Side-chain replacements in a minibinder against a Nocardioides DUF3515 protein

The target is a DUF3515 domain-containing protein from Nocardioides, and the sequence used here may represent one domain of it. Its site consists of a short strand, neighbouring helical segments and the loops around them.

Target sequence: MLVAACGGPVEIARPPSRDRAACEALADRLPERLADLDPVPFTPEDADGGAWGDPPITLTCGVGVPRGFGPASSCIAANGVDWFAPDDETQDNDSDITLTTVTLTPRVRLHVPATYRGGTLAAALVDLAGPLTETLTAGTRCL

Starting minibinder, 65 residues: FPLPDSPQVVVYRQHGKVVVVLYKNDRGEWSARLNPEVELSDKQLAQVRREVDVLNEHERRRAAR

A model of the two together, with the target as the first chain:
Amino acid sequence: MLVAACGGPVEIARPPSRDRAACEALADRLPERLADLDPVPFTPEDADGGAWGDPPITLTCGVGVPRGFGPASSCIAANGVDWFAPDDETQDNDSDITLTTVTLTPRVRLHVPATYRGGTLAAALVDLAGPLTETLTAGTRCL
Amino acid sequence: FPLPDSPQVVVYRQHGKVVVVLYKNDRGEWSARLNPEVELSDKQLAQVRREVDVLNEHERRRAAR
Repeated sequence: MLVAACGGPVEIARPPSRDRAACEALADRLPERLADLDPVPFTPEDADGGAWGDPPITLTCGVGVPRGFGPASSCIAANGVDWFAPDDETQDNDSDITLTTVTLTPRVRLHVPATYRGGTLAAALVDLAGPLTETLTAGTRCL
Repeated sequence: FPLPDSPQVVVYRQHGKVVVVLYKNDRGEWSARLNPEVELSDKQLAQVRREVDVLNEHERRRAAR
């Protein structure tokens, strides 16, 4: 079985200690399948994140302010959850895209391989909105 | 640009301006509303149609499970 042969399993960073309780609650609510993609294993197993598909879409809970975030940035708002993404990645449907929630505490990062840019991304954001809004604290939205 | 009155909406914004809104209509089907003040290429329009198709397929698969 070919599973990230050189790098081993998918790695997802643990949340910082201040975010642990909220990220545990989020992890309990994450869907088993995301955008019709099956879950894949990741390490550490208690990272309070998720990984789906091959190559994997990965979710990391408890991340910092993304580089380049500002008021003029590209934003995708899905069912009440606002995601920052860099302009060049948003405009290039052949690239990986890394999205970060901008108004939730803790912040969540979603990394989406280029192969999923044909519509799977939007479905993933729709699937995540419930878990995110039910467990994390919402604030200001994209403008 | 007015957003649709819909329980499920995905809004793409660039530079503070709405570009495309994907939304689930009264029939439970995903559709797109384009901002007429933003010019989209044929490639971008095809991408929007693809995203709508994938959202509708995803909805059907969840229901059929």

The binder's first strand pairs with the target's strand at Cys75 to Ala78, while its helix lies along the target's stretch from Arg117 to Asp127. All structures and binding effects described here are computed, not measured. Each step makes one or more replacements in the template, meaning the best design so far, and is judged against it.

1. What happens with R13M/E51W, which changes the binder's first strand and helix together? Result: Predicted binding is reduced, and the template stays as it is. Met13 keeps the backbone hydrogen bond to target Cys75 and adds contact with target Leu143, while position 51 shifts from target Gly119 to Gly118. Binder Gln47 trades its hydrogen bond to the target's Arg117 backbone for one to Asn93, and binder His15 gains one to target Asp87. Tryptophan may be too bulky beside the glycine loop, but this pair cannot show which replacement is responsible.

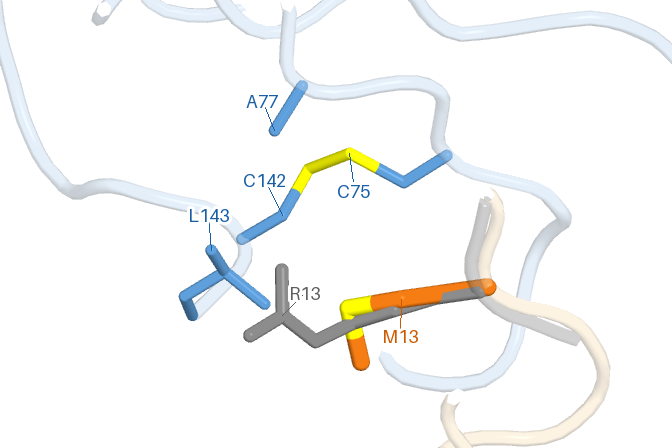
R13M is shown near target Cys75, Ala77, Cys142 and Leu143, with the old side chain gray, the new one orange and target residues blue. Dashes in these pictures mark polar contacts in a single prediction; the description keeps to bonds found in a majority of the models.

2. Does V9I, a slightly larger branched residue in the first strand, make a difference? Result: It is predicted to be neutral and is not kept. Valine and isoleucine make the same hydrogen bonds to target Asn79, using their backbone, and the extra carbon finds no new partner.

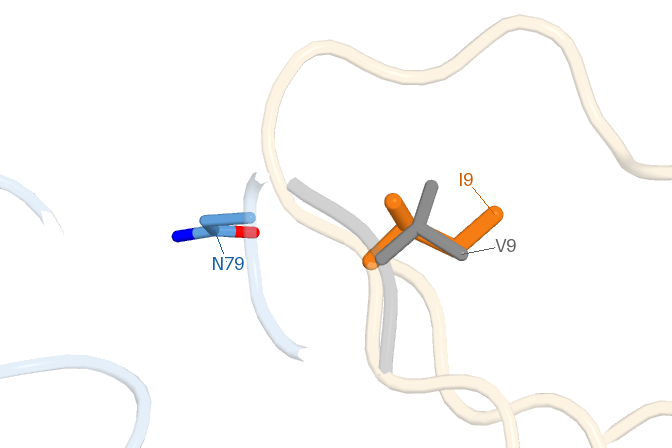
V9I is shown beside target Asn79.

3. How does V11E, which puts a negative charge on that strand, fare? Result: Predicted binding is essentially unchanged, so the template keeps valine. Glutamate preserves the backbone hydrogen bond with target Ala77 and also rests against that residue, to no evident advantage.

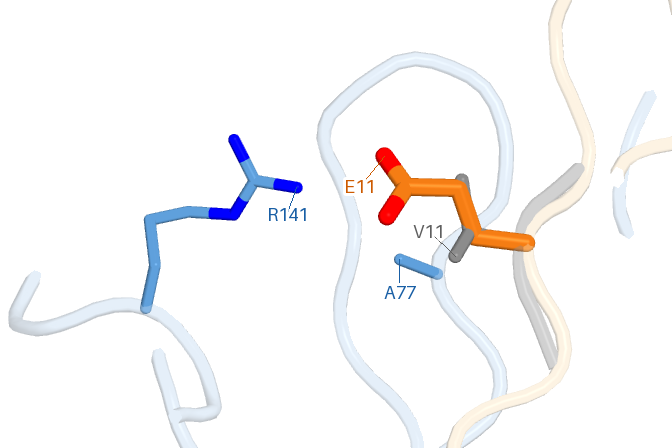
V11E is shown with target Ala77 and Arg141.

4. What about V9I/Q47N, which combines the isoleucine with a shorter amide in the helix? Result: The pair comes out level in the prediction and is set aside. Position 9 bonds to target Asn79 as before. Binder Gln47 lies against target Asn93 and hydrogen-bonds to the target's Arg117 backbone, whereas Asn47 only grazes target Asn93 and Gly118. New hydrogen bonds, from binder Gln8 to target Asn79 and binder His15 to target Ala72, may compensate, or the lost contacts may matter little.

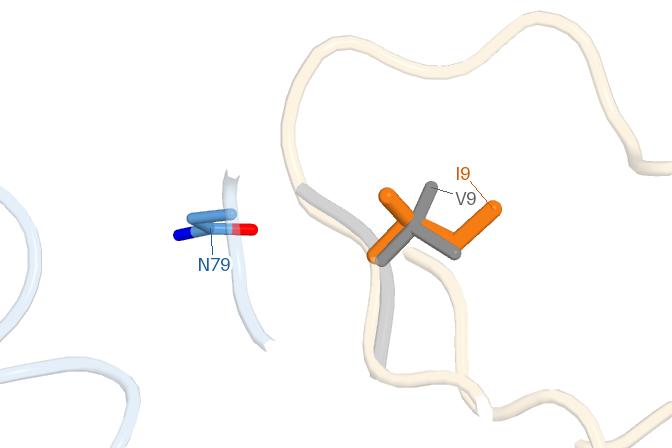
The V9I replacement of this pair is shown with target Asn79.

5. What does a polar ring, introduced by V9H, do in the first strand? Result: Predicted affinity holds steady, and the template is retained. Histidine repeats valine's backbone hydrogen bonds to target Asn79, which suggests that the main chain does the work here.

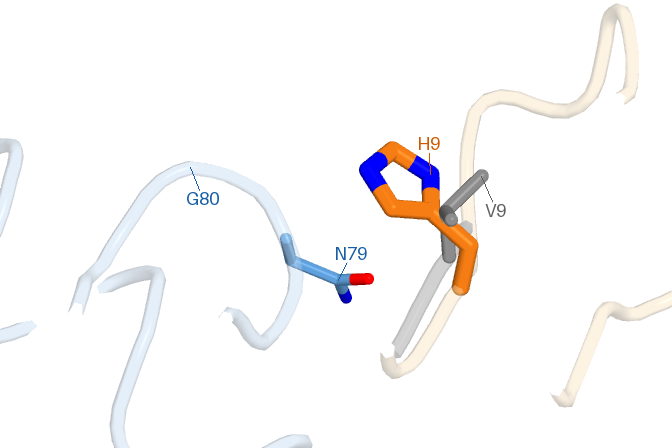
V9H is shown near target Asn79 and Gly80.

6. Does moving the side chain's branch point with V9L matter? Result: This replacement is predicted to be neutral and is not adopted. Leucine generally favors strands less than valine does, yet the backbone bonds to target Asn79 persist.

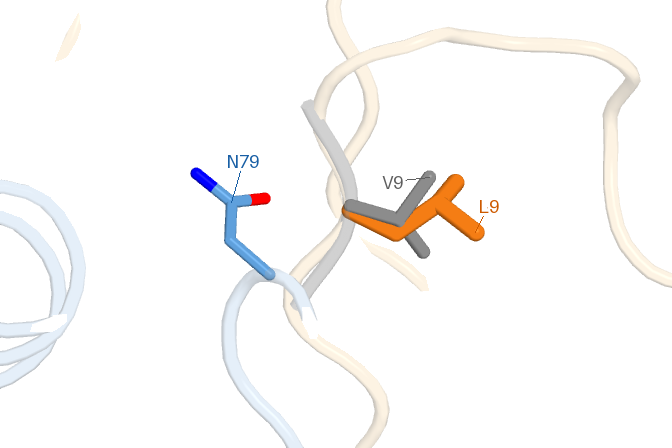
V9L is shown next to target Asn79.

7. What follows from Q14K, which adds a positive charge at the end of the first strand? Result: Predicted binding is about the same, so glutamine stays. Gln14 only brushes target Ser74, Thr90 and Gln91, and lysine is similarly peripheral, skimming Ser74 and Gln91. Elsewhere, binder His58 loses its hydrogen bond to target Asp127 without an apparent net cost.

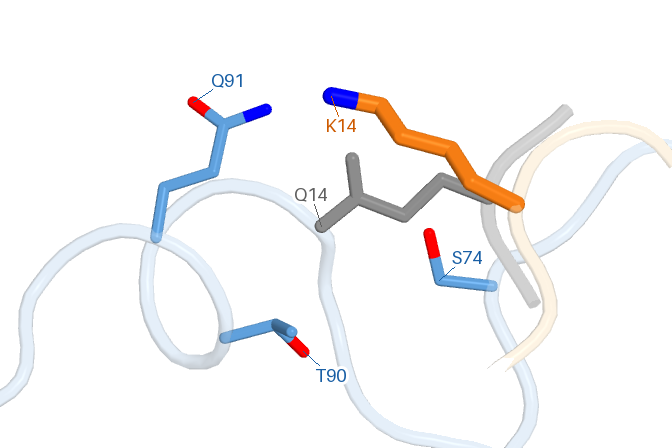
Q14K is shown with target Ser74, Thr90 and Gln91.

8. How does the design respond to L55Y in the helix? Result: Predicted affinity decreases sharply, and the replacement is discarded. Leu55 sits against Ala122 and Ala123 of a target helix, whose small side chains allow a close approach. The tyrosine variant cannot be placed reliably on the target, so its contacts are unknown. A plausible inference is that the long, rigid ring and its hydroxyl do not fit where leucine does.

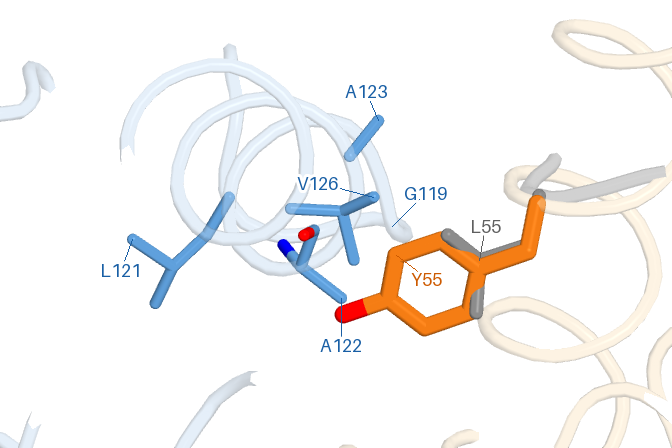
L55Y is laid onto the template's pose, with target Gly119, Leu121, Ala122, Ala123 and Val126.

9. What is the effect of E51Y, one helical turn earlier? Result: It comes out behind in the prediction, leaving the template in place. Glu51 contacts target Gly119, while tyrosine covers both Gly118 and Gly119, and binder Gln47 loses its bond to the target's Arg117 backbone. That bond also disappears in neutral step 4, so its loss is an incomplete explanation. Together with step 1, this suggests that a large aromatic residue suits the glycine loop poorly.

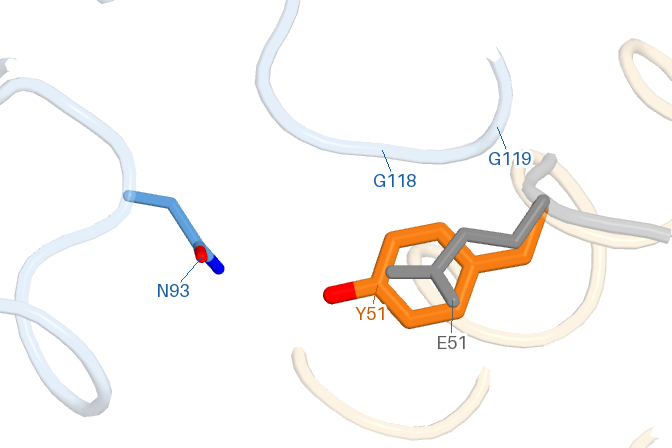
E51Y is shown near target Asn93, Gly118 and Gly119.

10. Does V20I, in the binder's second strand, alter anything? Result: Predicted binding is unchanged, and valine remains. Neither residue makes a consistent contact with the target, which probably explains why this conservative replacement goes unnoticed.

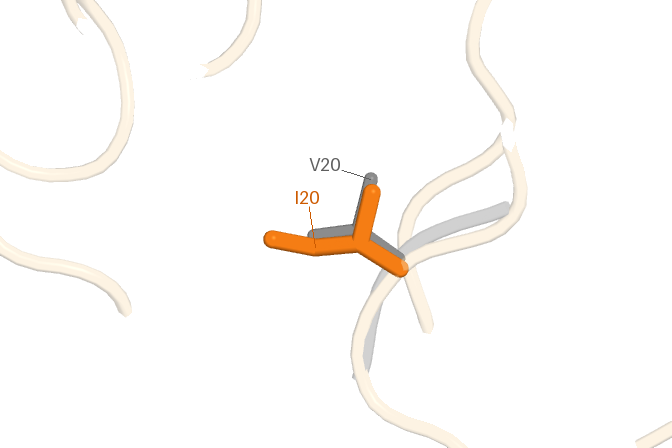
V20I is shown with no target residue close enough to be drawn.

11. What comes of V10A, which shortens a first-strand side chain? Result: It is predicted to be strongly deleterious and is dropped. Both valine and alanine touch target Ala78, so the contact partners alone do not explain the loss. Removing two methyl groups may leave the interface underfilled, and alanine's weaker preference for strands could also contribute.

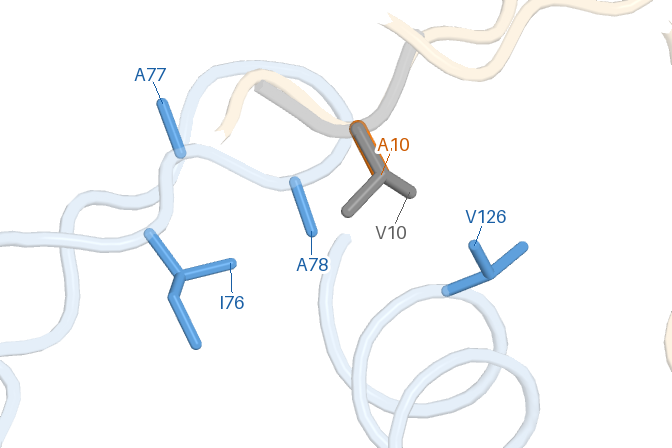
V10A is shown among target Ile76, Ala77, Ala78 and Val126.

12. How does V11I/R50E, a larger strand residue plus a charge reversal in the helix, compare? Result: It finishes about even in the prediction and is not carried forward. Ile11 maintains the backbone bond with target Ala77. Binder Arg50 touches target Gly118 and bonds to its backbone, whereas Glu50 bonds to the backbone of target Gly119, and binder Glu51 picks up contact with Gly118. Binder Gln47 exchanges its earlier contacts for a hydrogen bond to target Asn93. This polar patch seems to accept several arrangements.

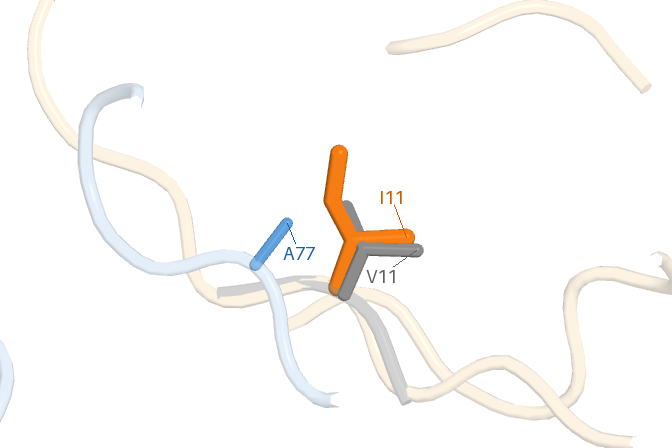
V11I is shown beside target Ala77.

13. What if V11K places a positive charge on the first strand? Result: Predicted affinity stays about where it is, as does the template. Lysine keeps the backbone bond to target Ala77 and leans on that residue, while binder Arg13 gains contact with target Cys75 and Leu143. Position 11 appears to tolerate either charge.

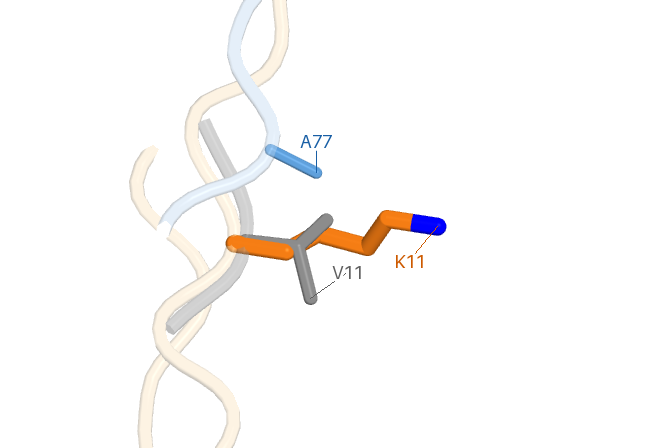
V11K is shown with target Ala77.

14. What does R62K, exchanging one basic residue for another near the helix's end, do? Result: Predicted binding is improved, and this variant becomes the template. Arginine and lysine both form a salt bridge with target Asp127. Lysine carries its charge on a more compact group, but the contacts do not reveal why it is preferred.

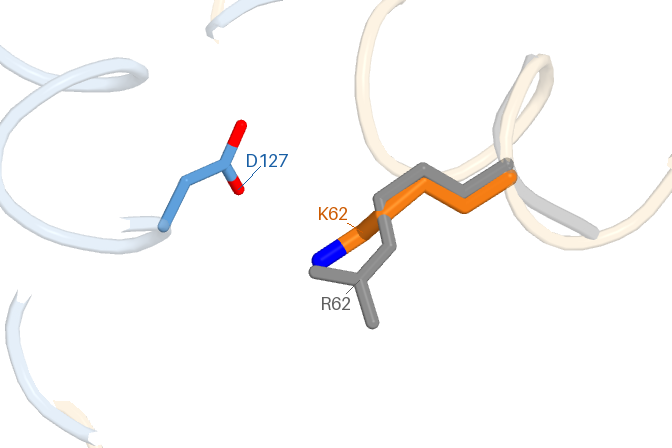
R62K is shown with target Asp127.

15. How does the new template take W30A/Q47R, in the third strand and the helix? Result: The pair falls far behind in the prediction and is rejected. Binder Trp30 lies against target Val126, a hydrophobic contact that alanine loses. Arg47 replaces glutamine's contacts with hydrogen bonds to target Asn93 and the target's Thr90 backbone, but brings its positive charge near target Arg117. Binder Arg61 also gains a salt bridge with target Asp36. Lost packing, charge repulsion or both could be responsible, since neither replacement is tested alone.

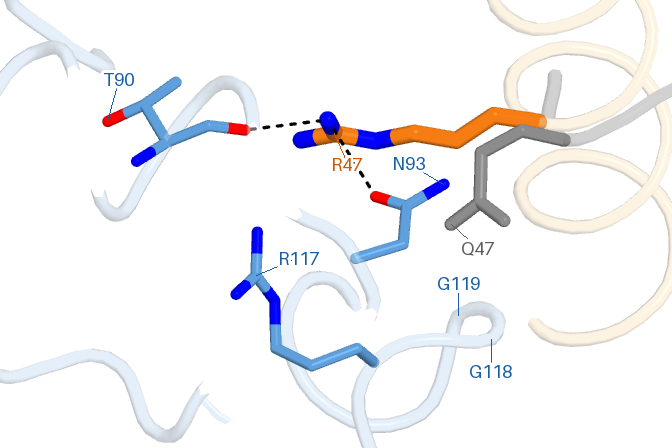
Q47R is shown near target Thr90, Asn93, Arg117, Gly118 and Gly119.

16. What happens when V10I/V11E changes two neighbours in the first strand? Result: Predicted affinity increases, and both replacements join Lys62 in the template. Where Val10 contacts target Ala78, Ile10 also reaches target Ala122 and Val126, linking the target's strand and helix. Glu11 keeps the backbone bond and adds contact with target Ala77, and binder Arg13 settles against target Cys75. Because V11E alone is neutral on the earlier template, fuller packing by Ile10 is the likelier cause, though a joint effect remains possible.

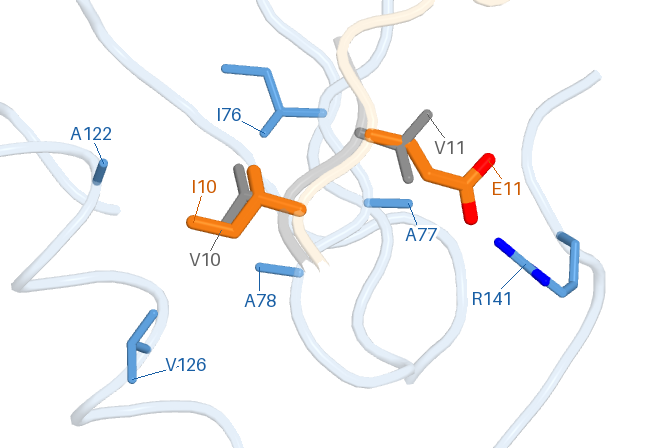
V10I/V11E is shown with target Ile76, Ala77, Ala78, Ala122, Val126 and Arg141.

The best design overall carries V10I/V11E/R62K. It comes out far ahead of the starting design in the prediction, and its interface is modelled with confidence.

Final sequence: FPLPDSPQVIEYRQHGKVVVVLYKNDRGEWSARLNPEVELSDKQLAQVRREVDVLNEHERRKAAR

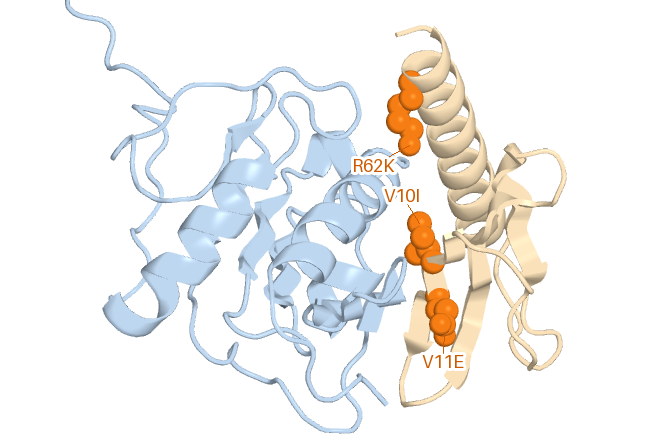
The whole final complex is shown with the target pale blue, the binder pale orange and the V10I/V11E/R62K side chains as orange spheres.

What does this target want from a binder? The predictions favor a strand whose backbone, at positions 9, 11 and 13, pairs with target Asn79, Ala77 and Cys75. Side chains at 9 and 11 can vary. Position 10 is more demanding and appears to need a branched hydrophobic residue, with isoleucine reaching target Ala78, Ala122 and Val126. Binder Tyr12, Trp30 and Leu55 complete the nonpolar contact, against target Ile76, Val126 and the Ala122 and Ala123 pair respectively.

Around that core, the favored design keeps binder Glu51 and Val54 against target Gly119, and binder His58 hydrogen-bonded to target Asp36 and Asp127, although positions 12, 54 and 58 are never varied. Lysine is preferred to arginine at binder position 62, even though its salt bridge is not among the final model's contacts. The predictions argue against alanine at binder position 10, large aromatic residues at 51, tyrosine at 55, and removing Trp30 while placing arginine at 47.